Substitutions in a minibinder against the GAD-like domain protein of Ruegeria meonggei

The target, a GAD-like domain protein from Ruegeria meonggei, is modelled with this sequence, which may be one domain of it: MTRKFAFDAFIKTLPKDGPGDALSDGMLEKYGGVVPADLTQHWQAHGLGSYGNRALWFIDPDKIIEEIRRFEGAETAIPFARTALGMVFSLVEEGVVMTFPQSNLTEFSSPNLNVWGFGYFRSPDKNRGILSLDIAEKLEPRLGPVDKDTCYGLKTALALGGGDAPEDYAVVNLAVYLDILASVHAET

The starting binder has 63 residues: MMTKKEMYDEIYNYQKRKKGFKDGLPPEYIKALEKLLDDIYESDYEFELEEIIDLFEFEIKDL

Computed backbone of the complex, before any changes:
Amino acid sequence: MTRKFAFDAFIKTLPKDGPGDALSDGMLEKYGGVVPADLTQHWQAHGLGSYGNRALWFIDPDKIIEEIRRFEGAETAIPFARTALGMVFSLVEEGVVMTFPQSNLTEFSSPNLNVWGFGYFRSPDKNRGILSLDIAEKLEPRLGPVDKDTCYGLKTALALGGGDAPEDYAVVNLAVYLDILASVHAET
Amino acid sequence: MMTKKEMYDEIYNYQKRKKGFKDGLPPEYIKALEKLLDDIYESDYEFELEEIIDLFEFEIKDL
Repeated sequence: MTRKFAFDAFIKTLPKDGPGDALSDGMLEKYGGVVPADLTQHWQAHGLGSYGNRALWFIDPDKIIEEIRRFEGAETAIPFARTALGMVFSLVEEGVVMTFPQSNLTEFSSPNLNVWGFGYFRSPDKNRGILSLDIAEKLEPRLGPVDKDTCYGLKTALALGGGDAPEDYAVVNLAVYLDILASVHAET
Repeated sequence: MMTKKEMYDEIYNYQKRKKGFKDGLPPEYIKALEKLLDDIYESDYEFELEEIIDLFEFEIKDL
């Protein structure tokens, strides 16, 4: 009945980075009954914050929902997590989707949060790719860590001819980054 | 949850029928199913049959 979120049960390979941050005022009221109870129970038990040395972040959907919904295939999305590189996991009717902001691409991930959590995060081999750890580990020594509001983003959008080498990244504000990319994609 | 063997047979036969594998599942699918069920049954988490079907689809999507 009060079944534990599978992500929380298998997090040995992606440990929580700290005690977590308090939820935003009204977050539970706004999203209770809209998102699966697994997620709201996770919020209440663990707060918002990062896992796996800042590789994965649980976030307040309100911070980026307006931006995410401007990406192709994400029009009804409720974002709930994101990677250090600004790839966003969202809930839709069909389950969990992944939005890749540079590509304006939203792909199906999993039919629900338990498949998402167990499927990606029970094994180091599975989580390294989806979290882009090879890239993130190269960037952190030069750029410093990301935080709750920032990601490693490309200085020039790929759609505008930018490169994606390590030197092309900077620490950027996540919501601003998404807003800019959504605007670029709308003009192309 | 049913035993590991019972679960294996359920998912094996479901996927064989769904995908049309007349001679049984390919070796890489069998390997993936065995590993998935080992991971599930070593955990304390109880999945429903439909969830394990979905997890197997997740495991084989790139094969």

The site centers on a helical stretch of the target bearing N114, V115, F118, G119 and Y120, with the basic R122 and K126 at one end. P111 and the N-terminal residues R3 to A6 lie alongside. The binder meets it with D39 and I40 on helix 2, a loop carrying Y45, E46 and F47, and E51, D54, L55, F58 and E59 on helix 3.

All structures and binding effects here come from generating and assessing computer models, and none is measured. Each mutant is made from, and compared with, the best design so far, called the incumbent.

The first mutant, E59N, is predicted to bind worse than the starting design. The binder's E59 forms salt bridges with the target's R122 and K126, whereas asparagine only hydrogen bonds to R122. Binder F47 gains a contact with target A6, but this apparently does not make up for a shorter, neutral side chain facing a basic patch.

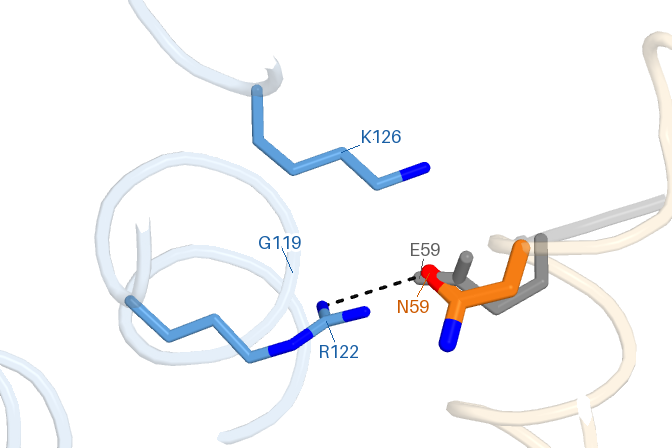
E59N near the target's G119, R122 and K126, with the old side chain gray, the new one orange and target residues blue. Dashes in these pictures mark polar contacts in a single prediction; the text goes by what most predictions agree on, which may be fewer bonds.

E46Y is also predicted to bind worse. In the binder's loop, E46 makes a backbone hydrogen bond to target R3. Tyrosine packs against R3 instead, and F47 again reaches A6. Packing may be a poor exchange for the hydrogen bond and a negative charge near arginine.

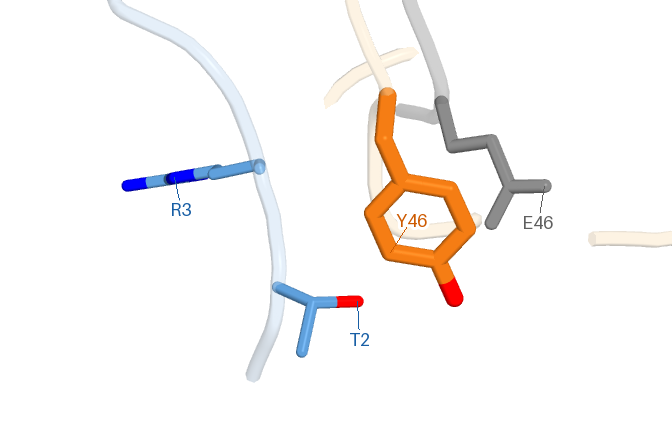
E46Y beside the target's T2 and R3.

With E59K, predicted binding is far worse. The mutant has no reliable placement on the target, so its contacts cannot be read. Lysine puts a positive charge where glutamate pairs with the target's R122 and K126, and repulsion would explain why reversing the charge costs more than removing it.

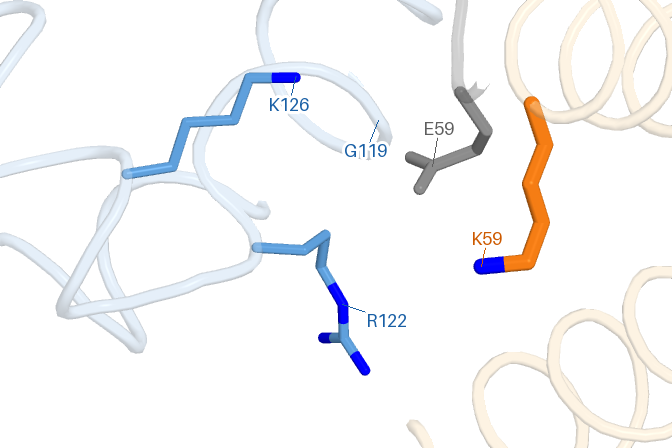
E59K with the target's G119, R122 and K126.

F47R is predicted to bind worse. The binder's F47 rests against target F118, and with arginine there the complex is too uncertain to interpret. A charged, flexible side chain is probably a poor replacement for a nonpolar ring at this spot.

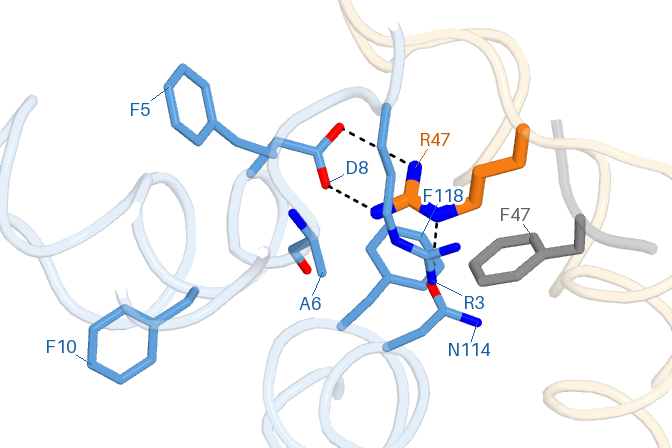
F47R among target residues including R3, A6, N114 and F118.

For F47Y+L55A+F58W, the prediction is far worse binding. In the incumbent, F47 touches the target's F118, L55 covers V115 and F118, and F58 lies over V115, G119 and Y120. The mutant reshapes much of this hydrophobic face and yields no dependable binding mode. This result alone cannot divide the loss among the substitutions.

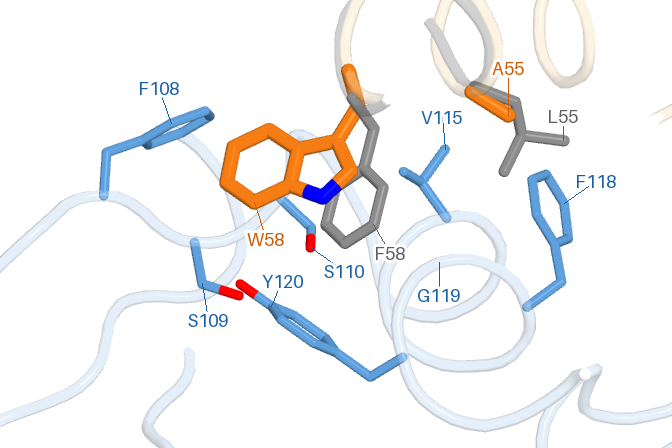
F58W and L55A near the target's V115, F118, G119 and Y120.

I40V+E48M+L55R is likewise predicted to bind far worse, and its position on the target is uncertain. The binder's I40 and L55 both pack against target F118, while E48 only grazes R3. Forcing arginine against V115 and F118 is a plausible cause, though shortening I40 or removing the E48 charge could contribute.

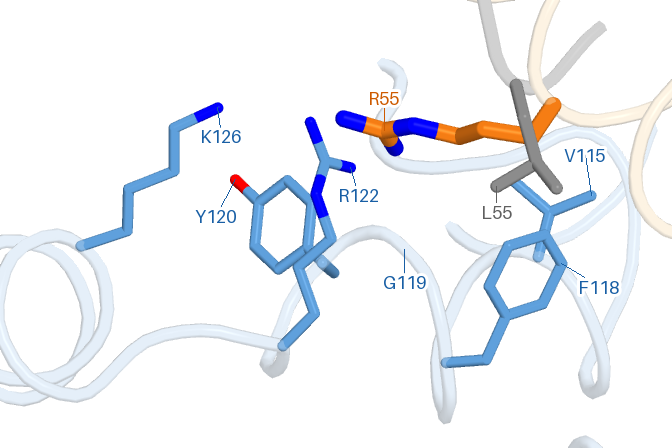
L55R with the target's V115, F118 and R122.

Made alone, F47Y is predicted to bind worse. Tyrosine keeps the contact with target F118, and binder L36 now packs there too, so the contacts do not explain the decline. Together with F47R, it suggests that this position dislikes added polarity, even a hydroxyl.

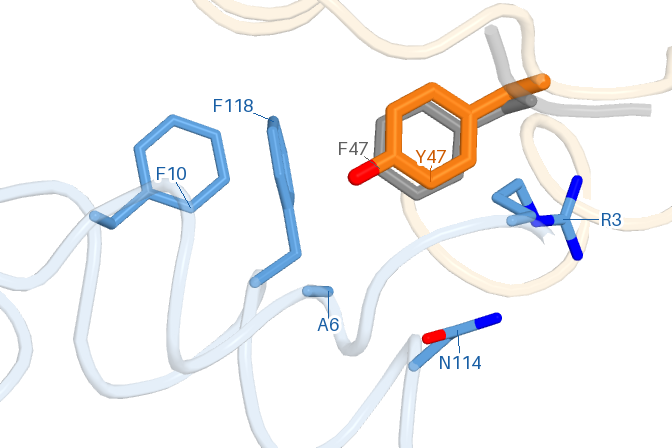
F47Y near the target's A6, F10, N114 and F118.

F58W by itself also gives worse predicted binding. Tryptophan retains the contacts with the target's V115, G119 and Y120, packs against S110, and hydrogen bonds to S110 and the backbone of S109. Binder L36 also settles against F118. More contacts need not mean a better fit, and the larger ring may be awkward to accommodate here.

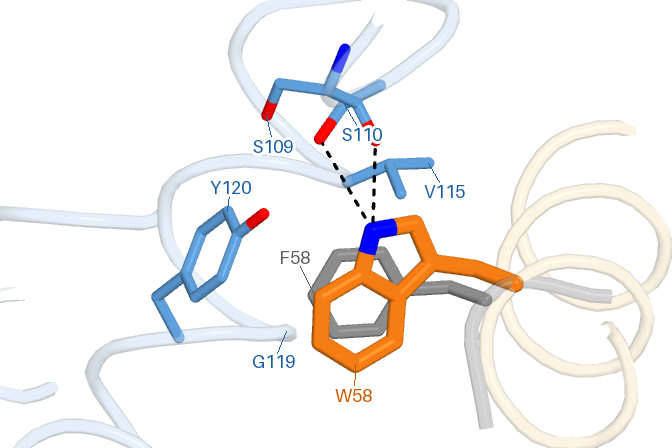
F58W with the target's S109, S110, V115, G119 and Y120.

The E51L mutant is predicted to bind worse. On helix 3, a salt bridge to target R3 gives way to packing against N114. Binder E46 takes over the salt bridge but loses its backbone hydrogen bond to R3. Farther off, D54 leaves target P111, E59 loses K126, and the binder's K35 comes close to the similarly charged R122. The glutamate may help hold the whole binder in register.

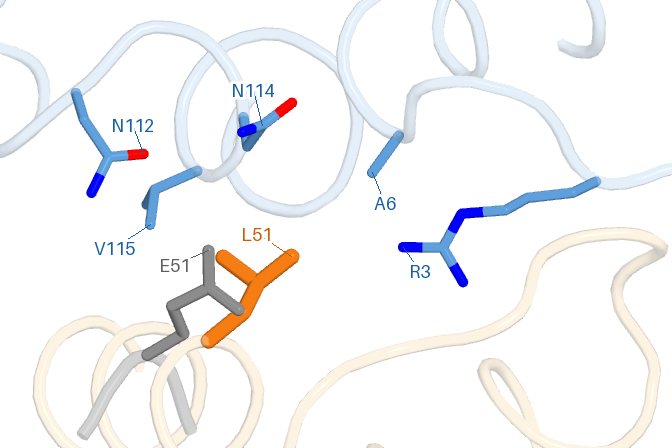
E51L near the target's R3, N112, N114 and V115.

L36R is predicted to bind far worse. The binder's L36, on helix 2, only brushes the target's F118 and R122, yet the mutant has no credible docked arrangement. Arginine may repel R122 or disturb the binder's own packing, so light contact does not make a position free to change.

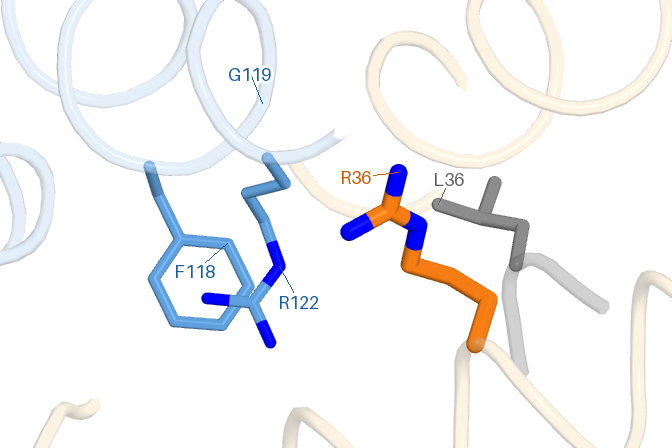
L36R with the target's F118, G119 and R122.

Y45L is predicted to bind about as well as the incumbent, which stays in place. The loop tyrosine hydrogen bonds to the target's R3 and N114 and packs along R3 to A6. Leucine gives up those bonds, keeps K4 and A6, and reaches A9, F10 and F118. Nonpolar packing seems able to offset the lost polar contacts.

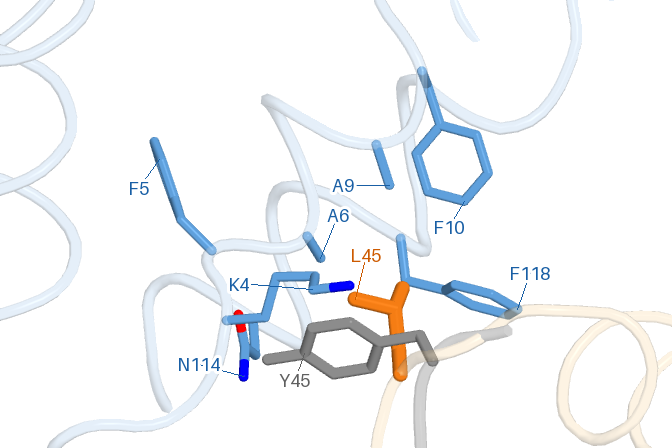
Y45L among the target's K4, A6, A9, F10 and F118.

Combining L36K+Y45W+E59F makes predicted binding far worse and leaves no trustworthy model of the complex. It puts a positive charge near target R122, enlarges the residue lying along R3 to A6, and removes the acid that pairs with R122 and K126. Earlier mutants make positions 36 and 59 suspects, and tryptophan at 45 cannot be judged separately.

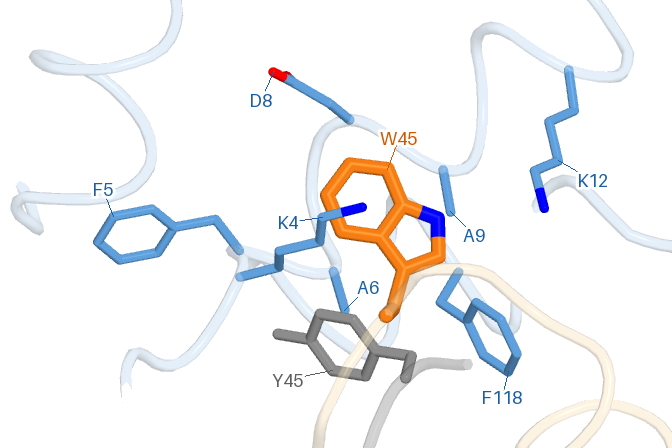
Y45W near the target's K4, F5, A6, A9 and F118.

K31E is predicted to bind better and becomes the incumbent. Neither lysine nor glutamate at this helix 2 position makes a lasting contact with the target, so the contacts offer no explanation. A more negative binder may suit the site's basic residues, or the substitution may steady the binder's fold.

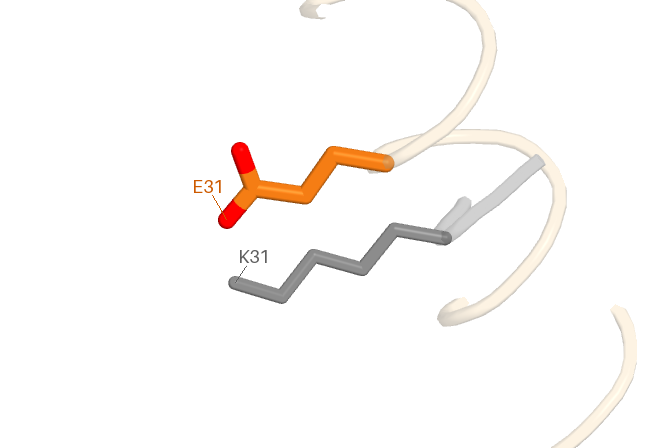
K31E, with no target residue near enough to be drawn.

On the K31E background, D44Y+E46W+K61Y is predicted to bind far worse, with no convincing placement. In the incumbent, D44 has no steady target contact, E46 skims R3, and K61 hydrogen bonds to target Y120. Replacing loop acids with bulky rings may hurt, in keeping with E46Y, but the change at K61 could matter too.

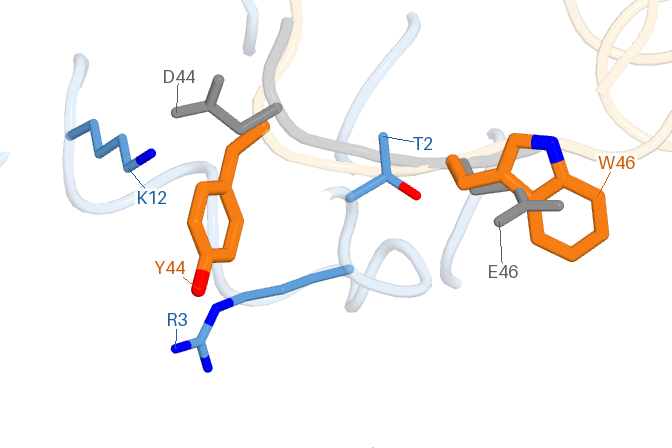
D44Y and E46W near the target's T2, R3 and K12, with the mutant laid onto the earlier design's pose.

With F58I, predicted binding is better, and the substitution joins K31E in the incumbent. Isoleucine gives up target V115, keeps G119 and Y120, and gains a backbone hydrogen bond to K126. Elsewhere, the binder's D39 and Y45 now pack against F118, and F47 against N114. Since tryptophan goes the other way, a smaller hydrophobic side chain may let the binder seat more closely over the glycine.

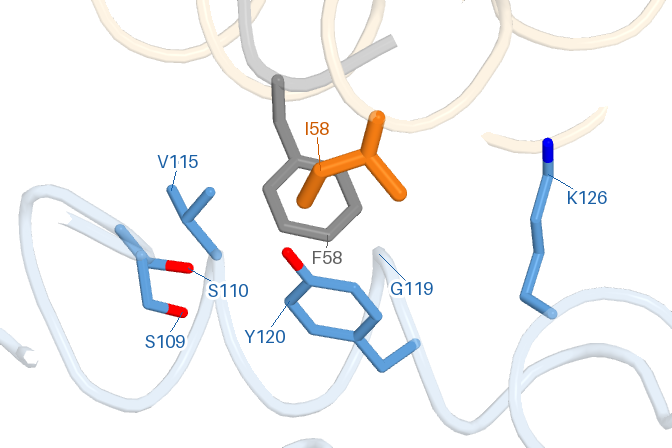
F58I with the target's V115, G119, Y120 and K126.

M2L+D54A+D62L is predicted to bind better still, and all three substitutions are carried forward. Binder position 2 makes no steady target contact before or after. Alanine at 54 packs against target P111 as aspartate does, without placing a charge against the nonpolar ring. Leucine at 62 adds packing against K126, presumably along its aliphatic stem, and binder Y45 reaches F10. Either helix 3 change could help, but no mutant isolates any of the three.

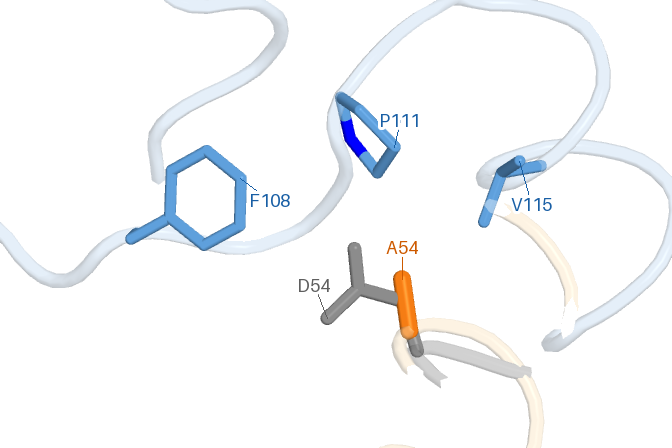
D54A beside the target's F108, P111 and V115.

L36V is predicted to bind worse than this incumbent. The shorter valine still grazes target R122 but no longer reaches F118. Binder Y45 loses R3, F10 and its hydrogen bond to the K4 backbone. New contacts form from Y45 to F5, F47 to A6, and K61 to the backbone of F108. Read with L36R, this suggests that both leucine's reach and its nonpolar character help position the binder.

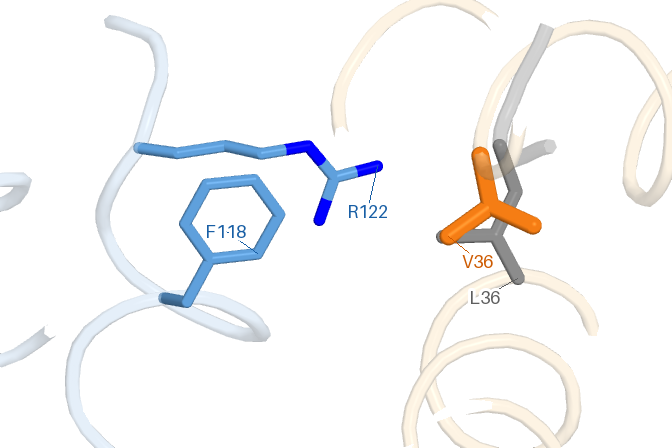
L36V near the target's F118 and R122.

For I40E, predicted binding is far worse. Isoleucine on helix 2 packs against target F118, while glutamate makes only glancing contact. Binder Y45 again loses R3, F10 and the K4 hydrogen bond, although E51 gains a salt bridge to R3. An acid beside the aromatic ring probably sacrifices hydrophobic packing and is costly to shield from water.

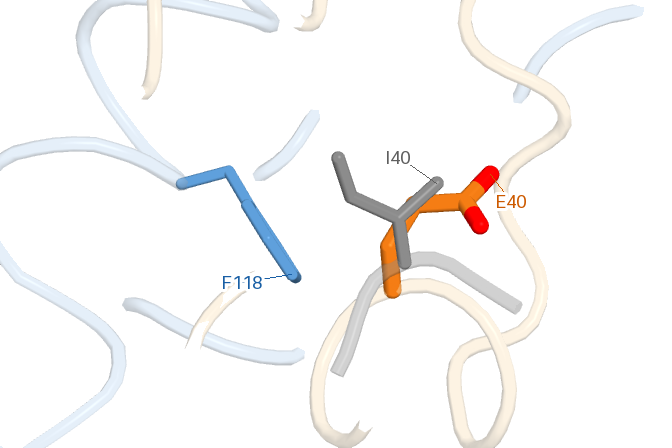
I40E beside the target's F118.

The best design overall carries M2L+K31E+D54A+F58I+D62L. It is predicted to bind far better than the start, and its interface is modelled with confidence. Its sequence is: MLTKKEMYDEIYNYQKRKKGFKDGLPPEYIEALEKLLDDIYESDYEFELEEIIALFEIEIKLL

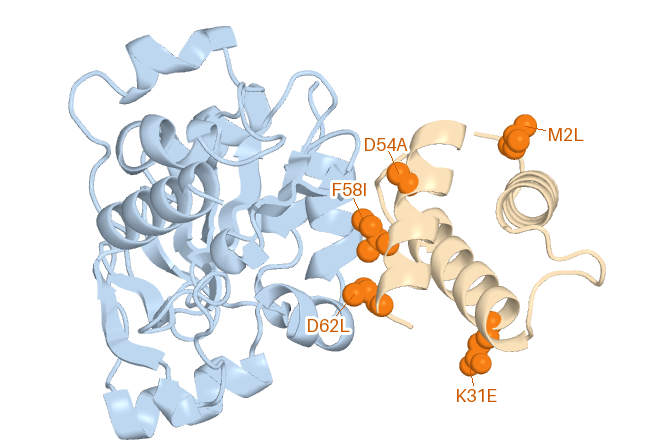
The final complex, with the target pale blue, the binder pale orange and the side chains that differ from the start as orange spheres.

The predictions favor a binder that surrounds the target's F118 and V115 with nonpolar side chains. I40, F47 and L55 supply these, with L36 in support, though L55 is only varied in combinations. Position 58, over G119 and Y120, does best with isoleucine among the residues tried, and tyrosine or leucine serves at 45, against the target's N-terminal segment. Alanine at 54 by P111 and leucine at 62 by K126 are favored as part of a group with L2.

Around that core, the models favor acids: E59 facing the target's R122 and K126, E46 near R3, and E51, which pairs with R3 at the start and hydrogen bonds to N112 in the final design. D39 also pairs with R122 but is untested, and E31 is favored without steady contact. The predictions argue against positive charge at binder positions 36, 47 and 59, an acid at 40, a shorter side chain at 36, tyrosine at 46 or 47, and tryptophan at 58.